Side chains at the interface of a nanobody and FliS

The surface this nanobody covers on FliS, a bacterial flagellar secretion chaperone, is mostly helical. It presents leucine, methionine, isoleucine and phenylalanine side chains, together with threonines and a few charged residues. The structures and binding effects described here come from a structure prediction model, so they are presumably sensible estimates, but none is a measurement.

The FliS sequence: MLASDAYAQYNRNKILTASPAELTLMLYEGCIKFINIAIKATEDKDIQKANLNIQKAEKIIDEFRRTLDFKYPVAKDFDVVYEYVGRRLIEANISKEKEILEECATHMRTMRDAWKEVMRLAPHSDASGARRQA

The starting nanobody: QLQLVESGGGLVQAGGSLRLSCTASGSTVVMGWFRQGPGKEREFVASIIVTLGSTYYVDSVKGRFTISRDNAKNTLYLQMNSLKSEDTAVYYCAAKANIRPFGYGHWGKGTRVTVSS

Co-folded model of the target and the binder:
């Protein structure tokens, strides 16, 4: 058993040093949750609750955009989606049209599922992230 | 760049309470508390994912300690109730400034908590 393997297992259990991939997945799930709460609040005509949860989702989108590494070509594709969803969330917060929120949730579920697939295909890169370079 | 400043440590009798504070100089994604008791390795105490509000605790403090955050003041708190001598330690605030770095990349200097019998 390598020290890095034990360290990774320990950290996952403690959420102290969750890998960037794991934290990213948690933030996707949180963003979708806040959008769904906002949809329900909109149906219930609870404007304050809708506004609050839309803003929470926007903050997560902002964090995703801030951490993109444009050295990699895929980052531009992600940013196109994040920019669109961010703008539509602002529009939904003004118009209170739940259909816009539903569209945003669909985009974010698509991004989350793509991220899960990346994590599934490359699990050992997270475990080995400590020391190796060329 | 990100600086963390702890406060609130001190001497308290067993069964008592203390509230630790940690002010961050910039944005954080995750914040938490660790402690290092005499002759022991540093251990996790509690954490919060700032944007989600999700909290996590080591089993030995569940029900006694509460982690919370004032977003407006960018300040993390640890409310410690029903303190025991085993809680005697230097308490460290830790943070991740963004998603990309491995682990907590930022640590405070620590604040000492002593629980007397």
């Amino acid at each position: 058993m390598l020290a890095s393997d034990a360290y990774a297992q320990y950290n996952r259990n403690k959420i102290l040093t969750a890998s960037p991939a794991e934290l990213t997945l948690m933030l996707y799930e949180g963003c979708i949750k806040f959008i769904n709460i906002a949809i329900k609040a909109t149906e219930d005509k609870d404007i304050q609750k809708a506004n609050l949860n839309i803003q929470k989702a926007e903050k997560i989108i902002d964090e995703f955009r801030r951490t993109l590494d444009f050295k990699y070509p895929v980052a531009k594709d992600f940013d196109v989606v994040y920019e669109y969803v961010g703008r539509r969330l602002i529009e939904a917060n003004i118009s209170k049209e739940k259909e816009i929120l539903e569209e945003c949730a669909t985009h974010m579920r698509t991004m989350r599922d793509a991220w899960k697939e990346v994590m599934r295909l490359a699990p050992h890169s997270d475990a080995s992230g400590a020391r190796r370079q060329a | 760049q990100l600086q963390l400043v702890e406060s609130g440590g001190g001497l308290v009798q067993a069964g008592g309470s203390l509230r630790l504070s940690c002010t961050a100089s910039g944005s954080t994604v995750v914040m938490g508390w660790f402690r290092q008791g005499p002759g022991k390795e540093r251990e996790f105490v509690a954490s919060i994912i700032v944007t989600l509000g999700s909290t996590y605790y080591v089993d030995s403090v569940k029900g006694r300690f509460t982690i919370s955050r004032d977003n407006a003041k960018n300040t993390l708190y640890l409310q410690m109730n029903s303190l025991k001598s085993e809680d005697t330690a230097v308490y460290y605030c830790a943070a991740k400034a963004n998603i990309r770095p491995f682990g907590y990349g930022h640590w405070g200097k620590g604040t000492r908590v002593t629980v007397s019998s």

Residues are numbered sequentially along each chain, without an antibody numbering scheme. Every mutation is in the nanobody, whose binding loops are CDR1, CDR2 and CDR3. Each variant is compared with the parent sequence, meaning the best design up to that point.

What happens if we change G to N at position 103 and Y to H at position 104, both in CDR3?

Prediction: The variant ranks worse. In the parent, Y104 rests against target T17, while G103 has no stable partner. The variant cannot be placed reliably on FliS. Losing either glycine's backbone freedom or tyrosine's larger ring could be responsible.

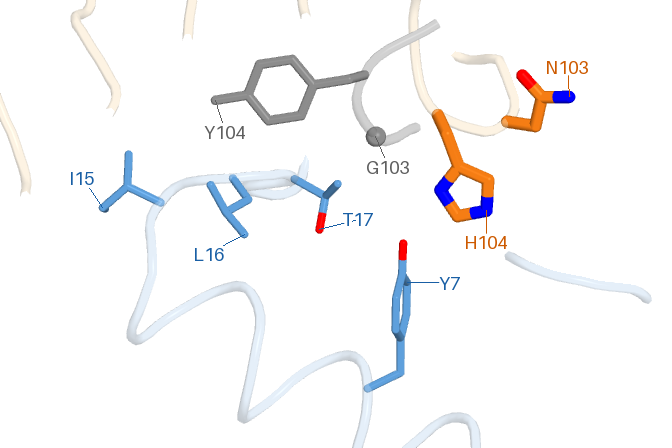
G to N at position 103 and Y to H at position 104 are overlaid on the parent's pose, with old side chains gray, new ones orange and target Y7, I15, L16 and T17 blue. These views use one predicted model apiece and draw its polar contacts as dashes; the text counts only contacts that most of the models share.

How about V to W at position 29 in CDR1, with I to L at position 99 in CDR3?

Prediction: Modelled binding is weaker. Binder V29 touches target L23 and E63. Binder I99 sits among target P20, L23, L27, E63, F64 and T67, and makes a backbone hydrogen bond to E63. The variant's pose is uncertain, so we cannot tell whether tryptophan's bulk or leucine's different branching is the problem.

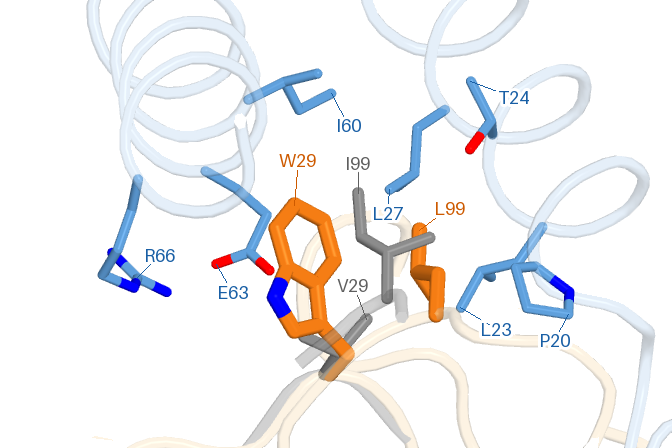
V to W at position 29 and I to L at position 99 appear on the parent's pose, near target P20, L23, L27 and E63.

What does I to Y at position 99 do on its own?

Prediction: The modelled interface deteriorates. No dependable pose replaces isoleucine's close packing. A long ring tipped with a hydroxyl may fit poorly among target L23, L27 and F64.

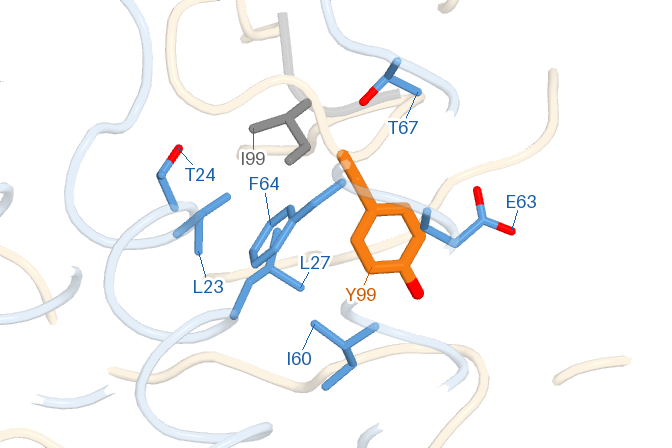
I to Y at position 99 is shown among target L23, L27, E63, F64 and T67.

And I to E at position 99?

Prediction: It ranks worse, with no clear placement on FliS. In the parent's arrangement, glutamate would bring a negative charge against hydrophobic side chains and close to target E63, both plausible costs.

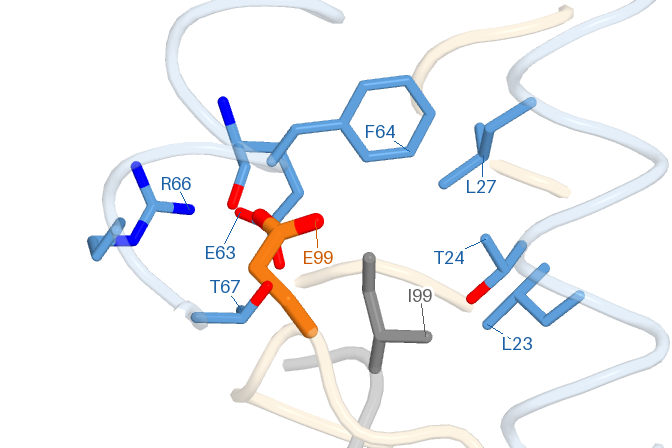
I to E at position 99 is overlaid on the parent's pose beside target L23, L27, E63 and R66.

What follows from V to R at position 30 in CDR1, with G to S at position 103?

Prediction: Computed binding is weaker. Binder V30 makes a hydrophobic contact with target L23, and G103 makes no lasting contact. The variant's position is unresolved. Arginine may be too long and polar for valine's place, though serine could also alter CDR3.

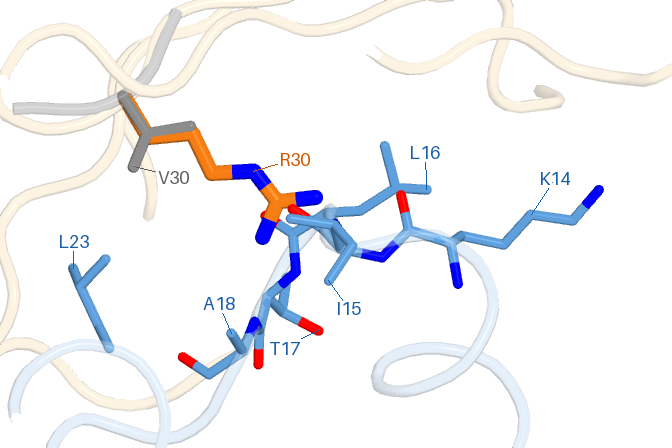
V to R at position 30 is drawn on the parent's pose with target T17, A18 and L23.

Suppose we change S to F at position 47, just before CDR2, and R to T at position 100 in CDR3?

Prediction: The pair ranks worse and gives no trustworthy pose. Binder S47 has no regular contact with FliS, whereas R100 forms a salt bridge with target D69. Neutral threonine cannot keep that charge pair, but the added ring at 47 may contribute too.

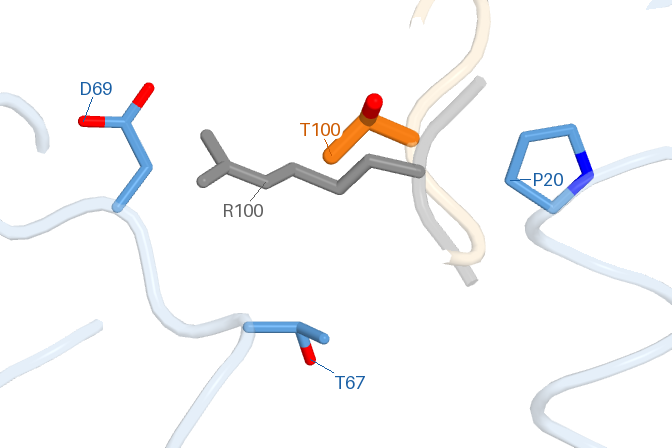
R to T at position 100 is placed on the parent's pose near target P20, T67 and D69.

What do you expect from I to V at position 99?

Prediction: Modelled binding weakens, and the pose becomes uncertain. Valine keeps isoleucine's branching and hydrophobicity but is one carbon smaller. That carbon may be needed to reach across target L23, L27 and F64, which suggests that exact shape matters here.

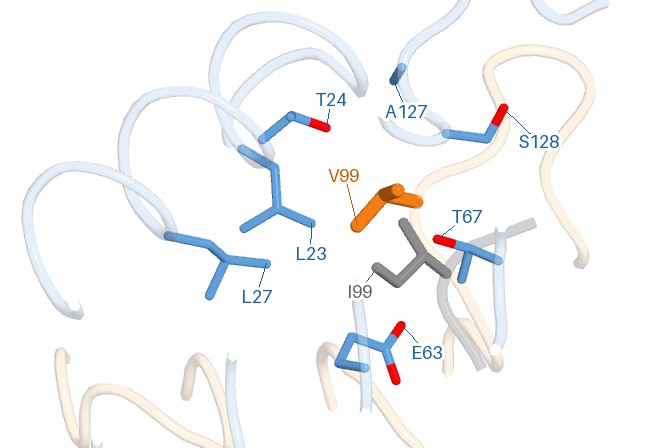
I to V at position 99 is shown with target L23, L27, E63 and T67.

How does V to Y at position 29 fare alongside F to Y at position 102 in CDR3?

Prediction: The modelled interface deteriorates. In the parent, V29 meets target L23 and E63, and F102 lies against target P20. One mutation adds considerable bulk and the other only a hydroxyl, but the variant has no reliable pose and their effects cannot be separated.

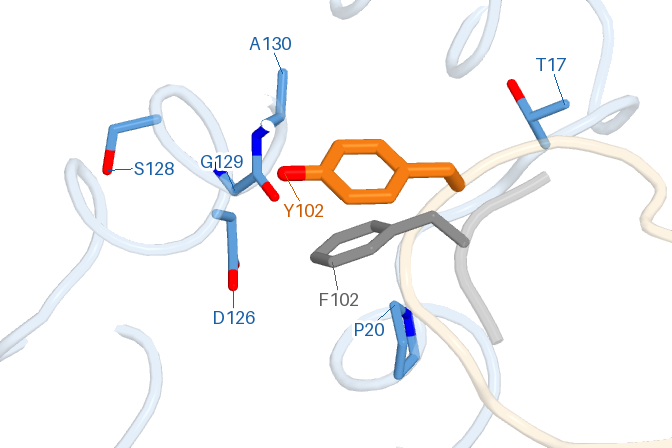
F to Y at position 102 is overlaid on the parent's pose near target T17, P20 and S128.

What about Y to L at position 56, just after CDR2, with Y to R at position 104?

Prediction: This variant ranks worse. Binder Y56 contacts target I15, and binder Y104 contacts target T17. With both rings gone, no convincing arrangement emerges, and either loss might be the cause.

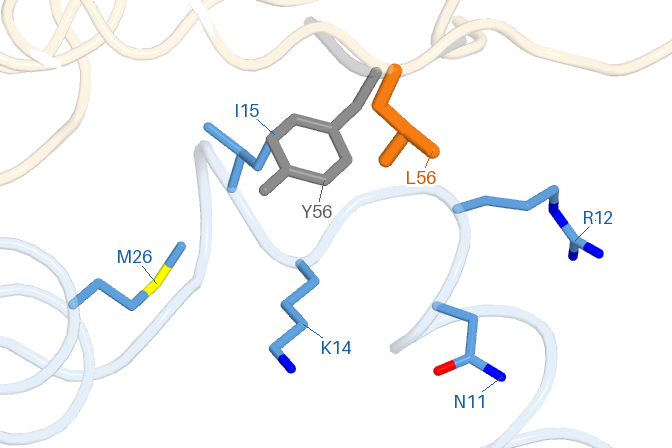
Y to L at position 56 appears with target N11, I15 and M26.

What happens with T to L at position 51 in CDR2 and F to E at position 102?

Prediction: The variant ranks better, and both mutations enter the parent sequence. Binder T51 only grazes target L27, F34 and I60, whereas L51 packs against L27, I60 and E63. Binder E102 keeps phenylalanine's contact with target P20. Fuller hydrophobic packing at 51 is a plausible explanation, although neither mutation is tested alone.

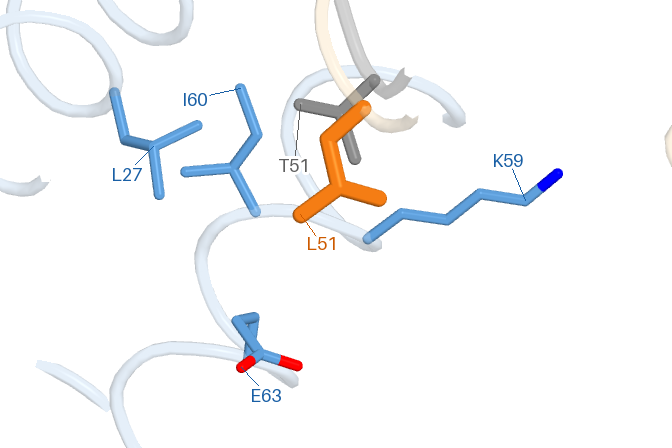
T to L at position 51 is shown beside target L27, K59, I60 and E63.

Next door in CDR2, what does L to H at position 52 do?

Prediction: Computed binding is far weaker, with no dependable pose. Binder L52 lies on target M26, L27 and F34, an entirely hydrophobic set of partners. Histidine's polar ring would probably give up water there without finding hydrogen bonds in return.

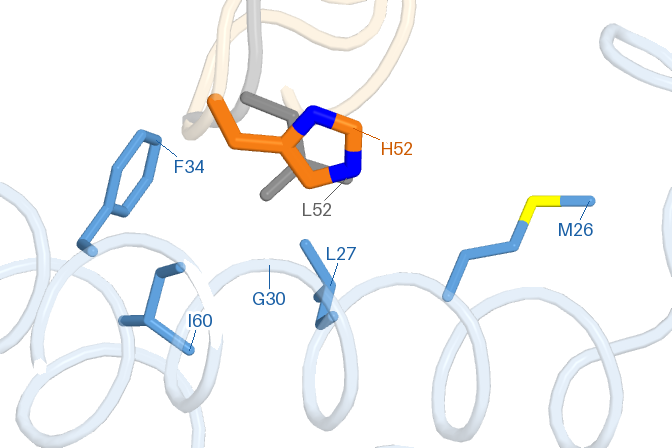
L to H at position 52 is drawn with target M26, L27, G30 and F34.

How about L to W at position 51, together with E to D at position 102?

Prediction: The pair ranks worse. Binder W51 touches target K59, I60 and E63 but lacks leucine's contact with L27, and the shorter D102 loses hold of target P20. The nanobody shifts: its I99 gains a backbone hydrogen bond to target E63, while its V29 leaves E63 and its R100 loses the salt bridge to target D69. Making room for tryptophan may drive that movement.

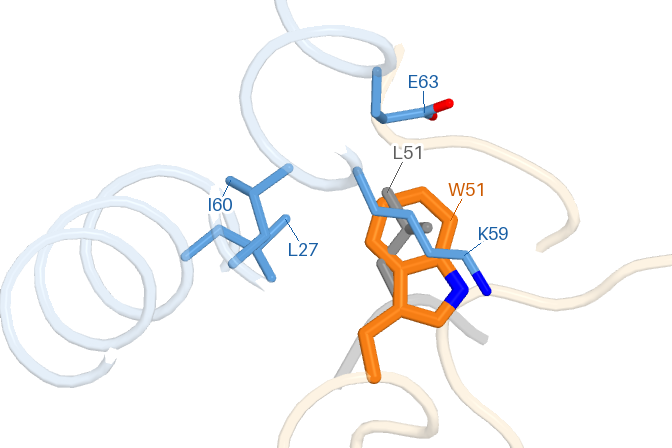
L to W at position 51 appears beside target L27, K59, I60 and E63.

What comes of N to D at position 98 in CDR3?

Prediction: The modelled interface improves, and D98 is carried forward. Binder N98 only brushes target E63 and T67. Aspartate settles against T67, while binder R100 gives up its own contact there. The gain belongs to this one mutation, but the contacts do not explain why a negative charge helps so near target E63.

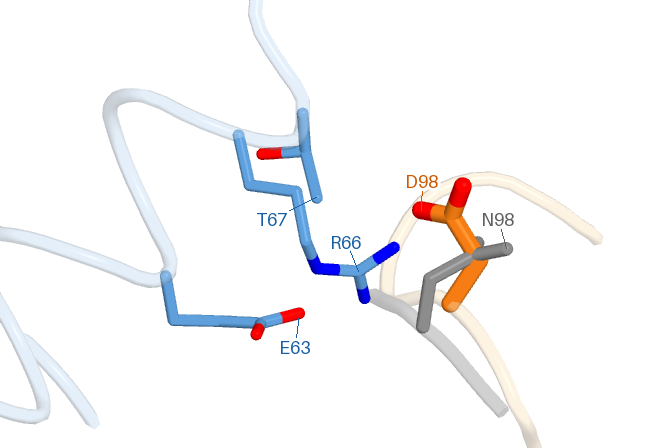
N to D at position 98 is shown with target E63, R66 and T67.

Suppose we make L to N at position 51 and E to K at position 102?

Prediction: This variant ranks far worse and cannot be placed with confidence. In the parent, L51 contacts target L27, K59, I60 and E63, and E102 contacts target P20. A polar amide probably replaces leucine poorly, though the charge reversal at 102 may share the blame.

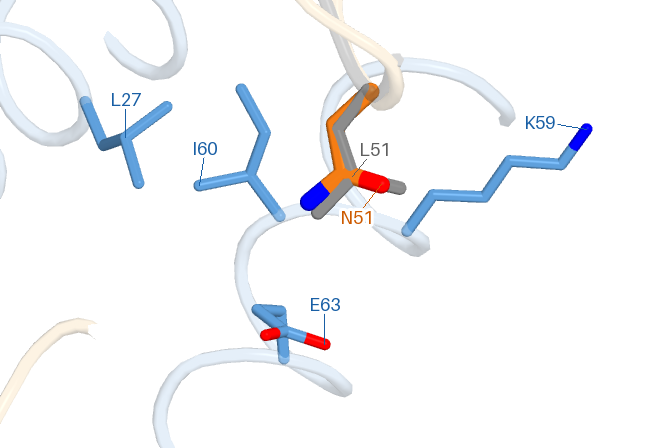
L to N at position 51 is drawn near target L27, K59, I60 and E63.

And L to D at position 51, with D to S at position 98?

Prediction: Modelled binding is weaker. Leucine's packing gives way to glancing contacts between binder D51 and target F34, K59 and I60. Binder S98 only skims target E63, R66 and T67, where aspartate rests on T67. Both sites loosen, so both may contribute.

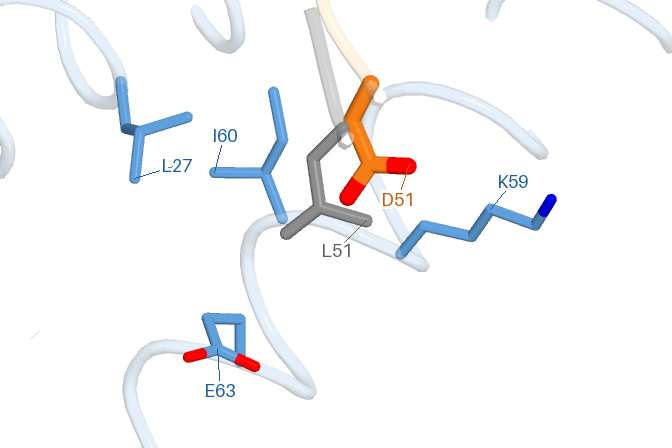
L to D at position 51 is shown with target L27, K59, I60 and E63.

What does R to E at position 100 do?

Prediction: The modelled interface deteriorates sharply, leaving no reliable pose. In the current parent, R100 lies against target S128, a contact that hardly explains so large an effect. Glutamate might be repelled by target D69, or might disturb a loop already carrying binder D98 and E102.

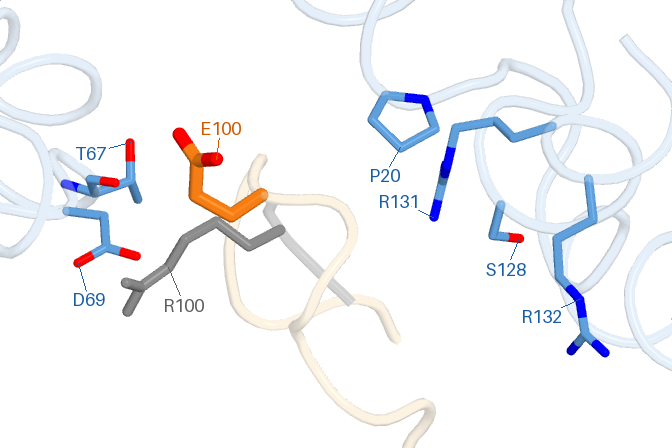
R to E at position 100 appears with target T67, D69, S128 and R131.

How does L to M at position 52 fare with I to Y at position 99?

Prediction: It ranks far worse, and its placement is uncertain. Two hydrophobic contacts change at once: binder L52 on target M26, L27 and F34, and binder I99 on target L23, L27, F64 and T67. Tyrosine at 99 is unfavorable by itself in the starting design, so we learn little about methionine.

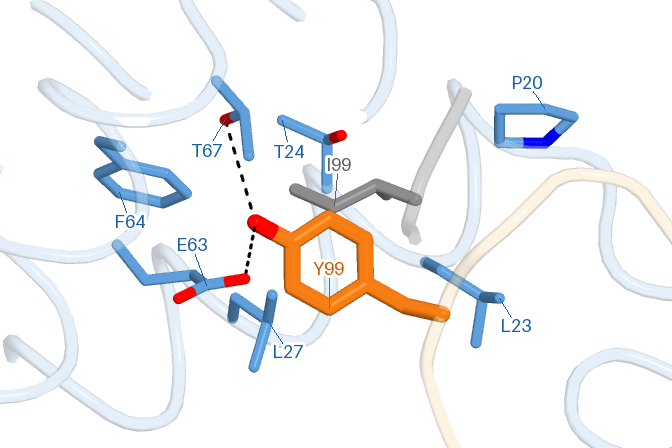
I to Y at position 99 is drawn among target P20, L23, L27, F64 and T67.

What happens with Y to F at position 56 and E to T at position 102?

Prediction: Computed binding is stronger, and both mutations are kept. Binder Y56 by now only brushes target N11 and M26, whereas F56 packs against M26. Binder T102 touches target P20 more lightly than glutamate does. Elsewhere, binder R100 returns to target T67, and binder D98 comes close to the like charge of target E63. Dropping the hydroxyl may suit the ring to methionine, but the credit cannot be assigned to either mutation alone.

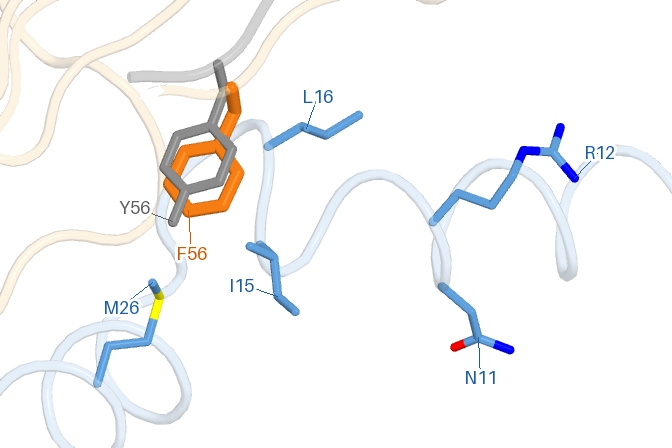
Y to F at position 56 is shown near target N11, I15 and M26.

This last variant is the best of the series. It differs from the start by T to L at position 51, Y to F at position 56, N to D at position 98 and F to T at position 102. It ranks far better than the starting design, and its predicted interface is moderately confident.

Its sequence: QLQLVESGGGLVQAGGSLRLSCTASGSTVVMGWFRQGPGKEREFVASIIVLLGSTFYVDSVKGRFTISRDNAKNTLYLQMNSLKSEDTAVYYCAAKADIRPTGYGHWGKGTRVTVSS

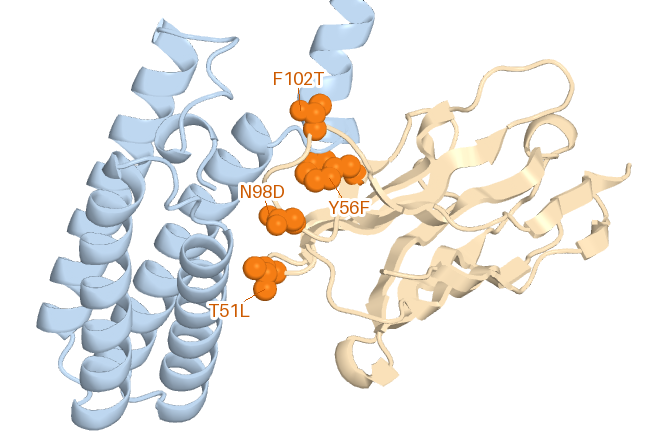
The whole final complex shows FliS in pale blue and the nanobody in pale orange, with side chains that differ from the start as orange spheres.

So what does FliS want from a binder? The predictions favor closely fitted hydrophobic side chains on its helices. Binder I99 covers target L23, L27, E63, F64 and T67, and replacing it alone with valine, tyrosine or glutamate ranks worse. Binder L52 covers target M26, L27, G30 and F34, while binder L51 reaches target L27, I60 and E63. Binder V30, I49 and F56 extend the packing over target L23 and M26. The evidence for leucine at 51 and phenylalanine at 56 comes only from paired mutations.

Around that core, the predictions favor aspartate over asparagine at binder position 98 and, strongly, arginine over glutamate at 100. In the final model, binder K96 hydrogen bonds to the backbone of target A18, and binder A97 makes a backbone hydrogen bond to target R66, though neither position is varied. Position 102 never changes alone, so its preference remains open. The predictions argue against polar side chains at 51 and 52, a very bulky ring at 51, a negative charge at 100, and changes to the size or shape of the isoleucine at 99.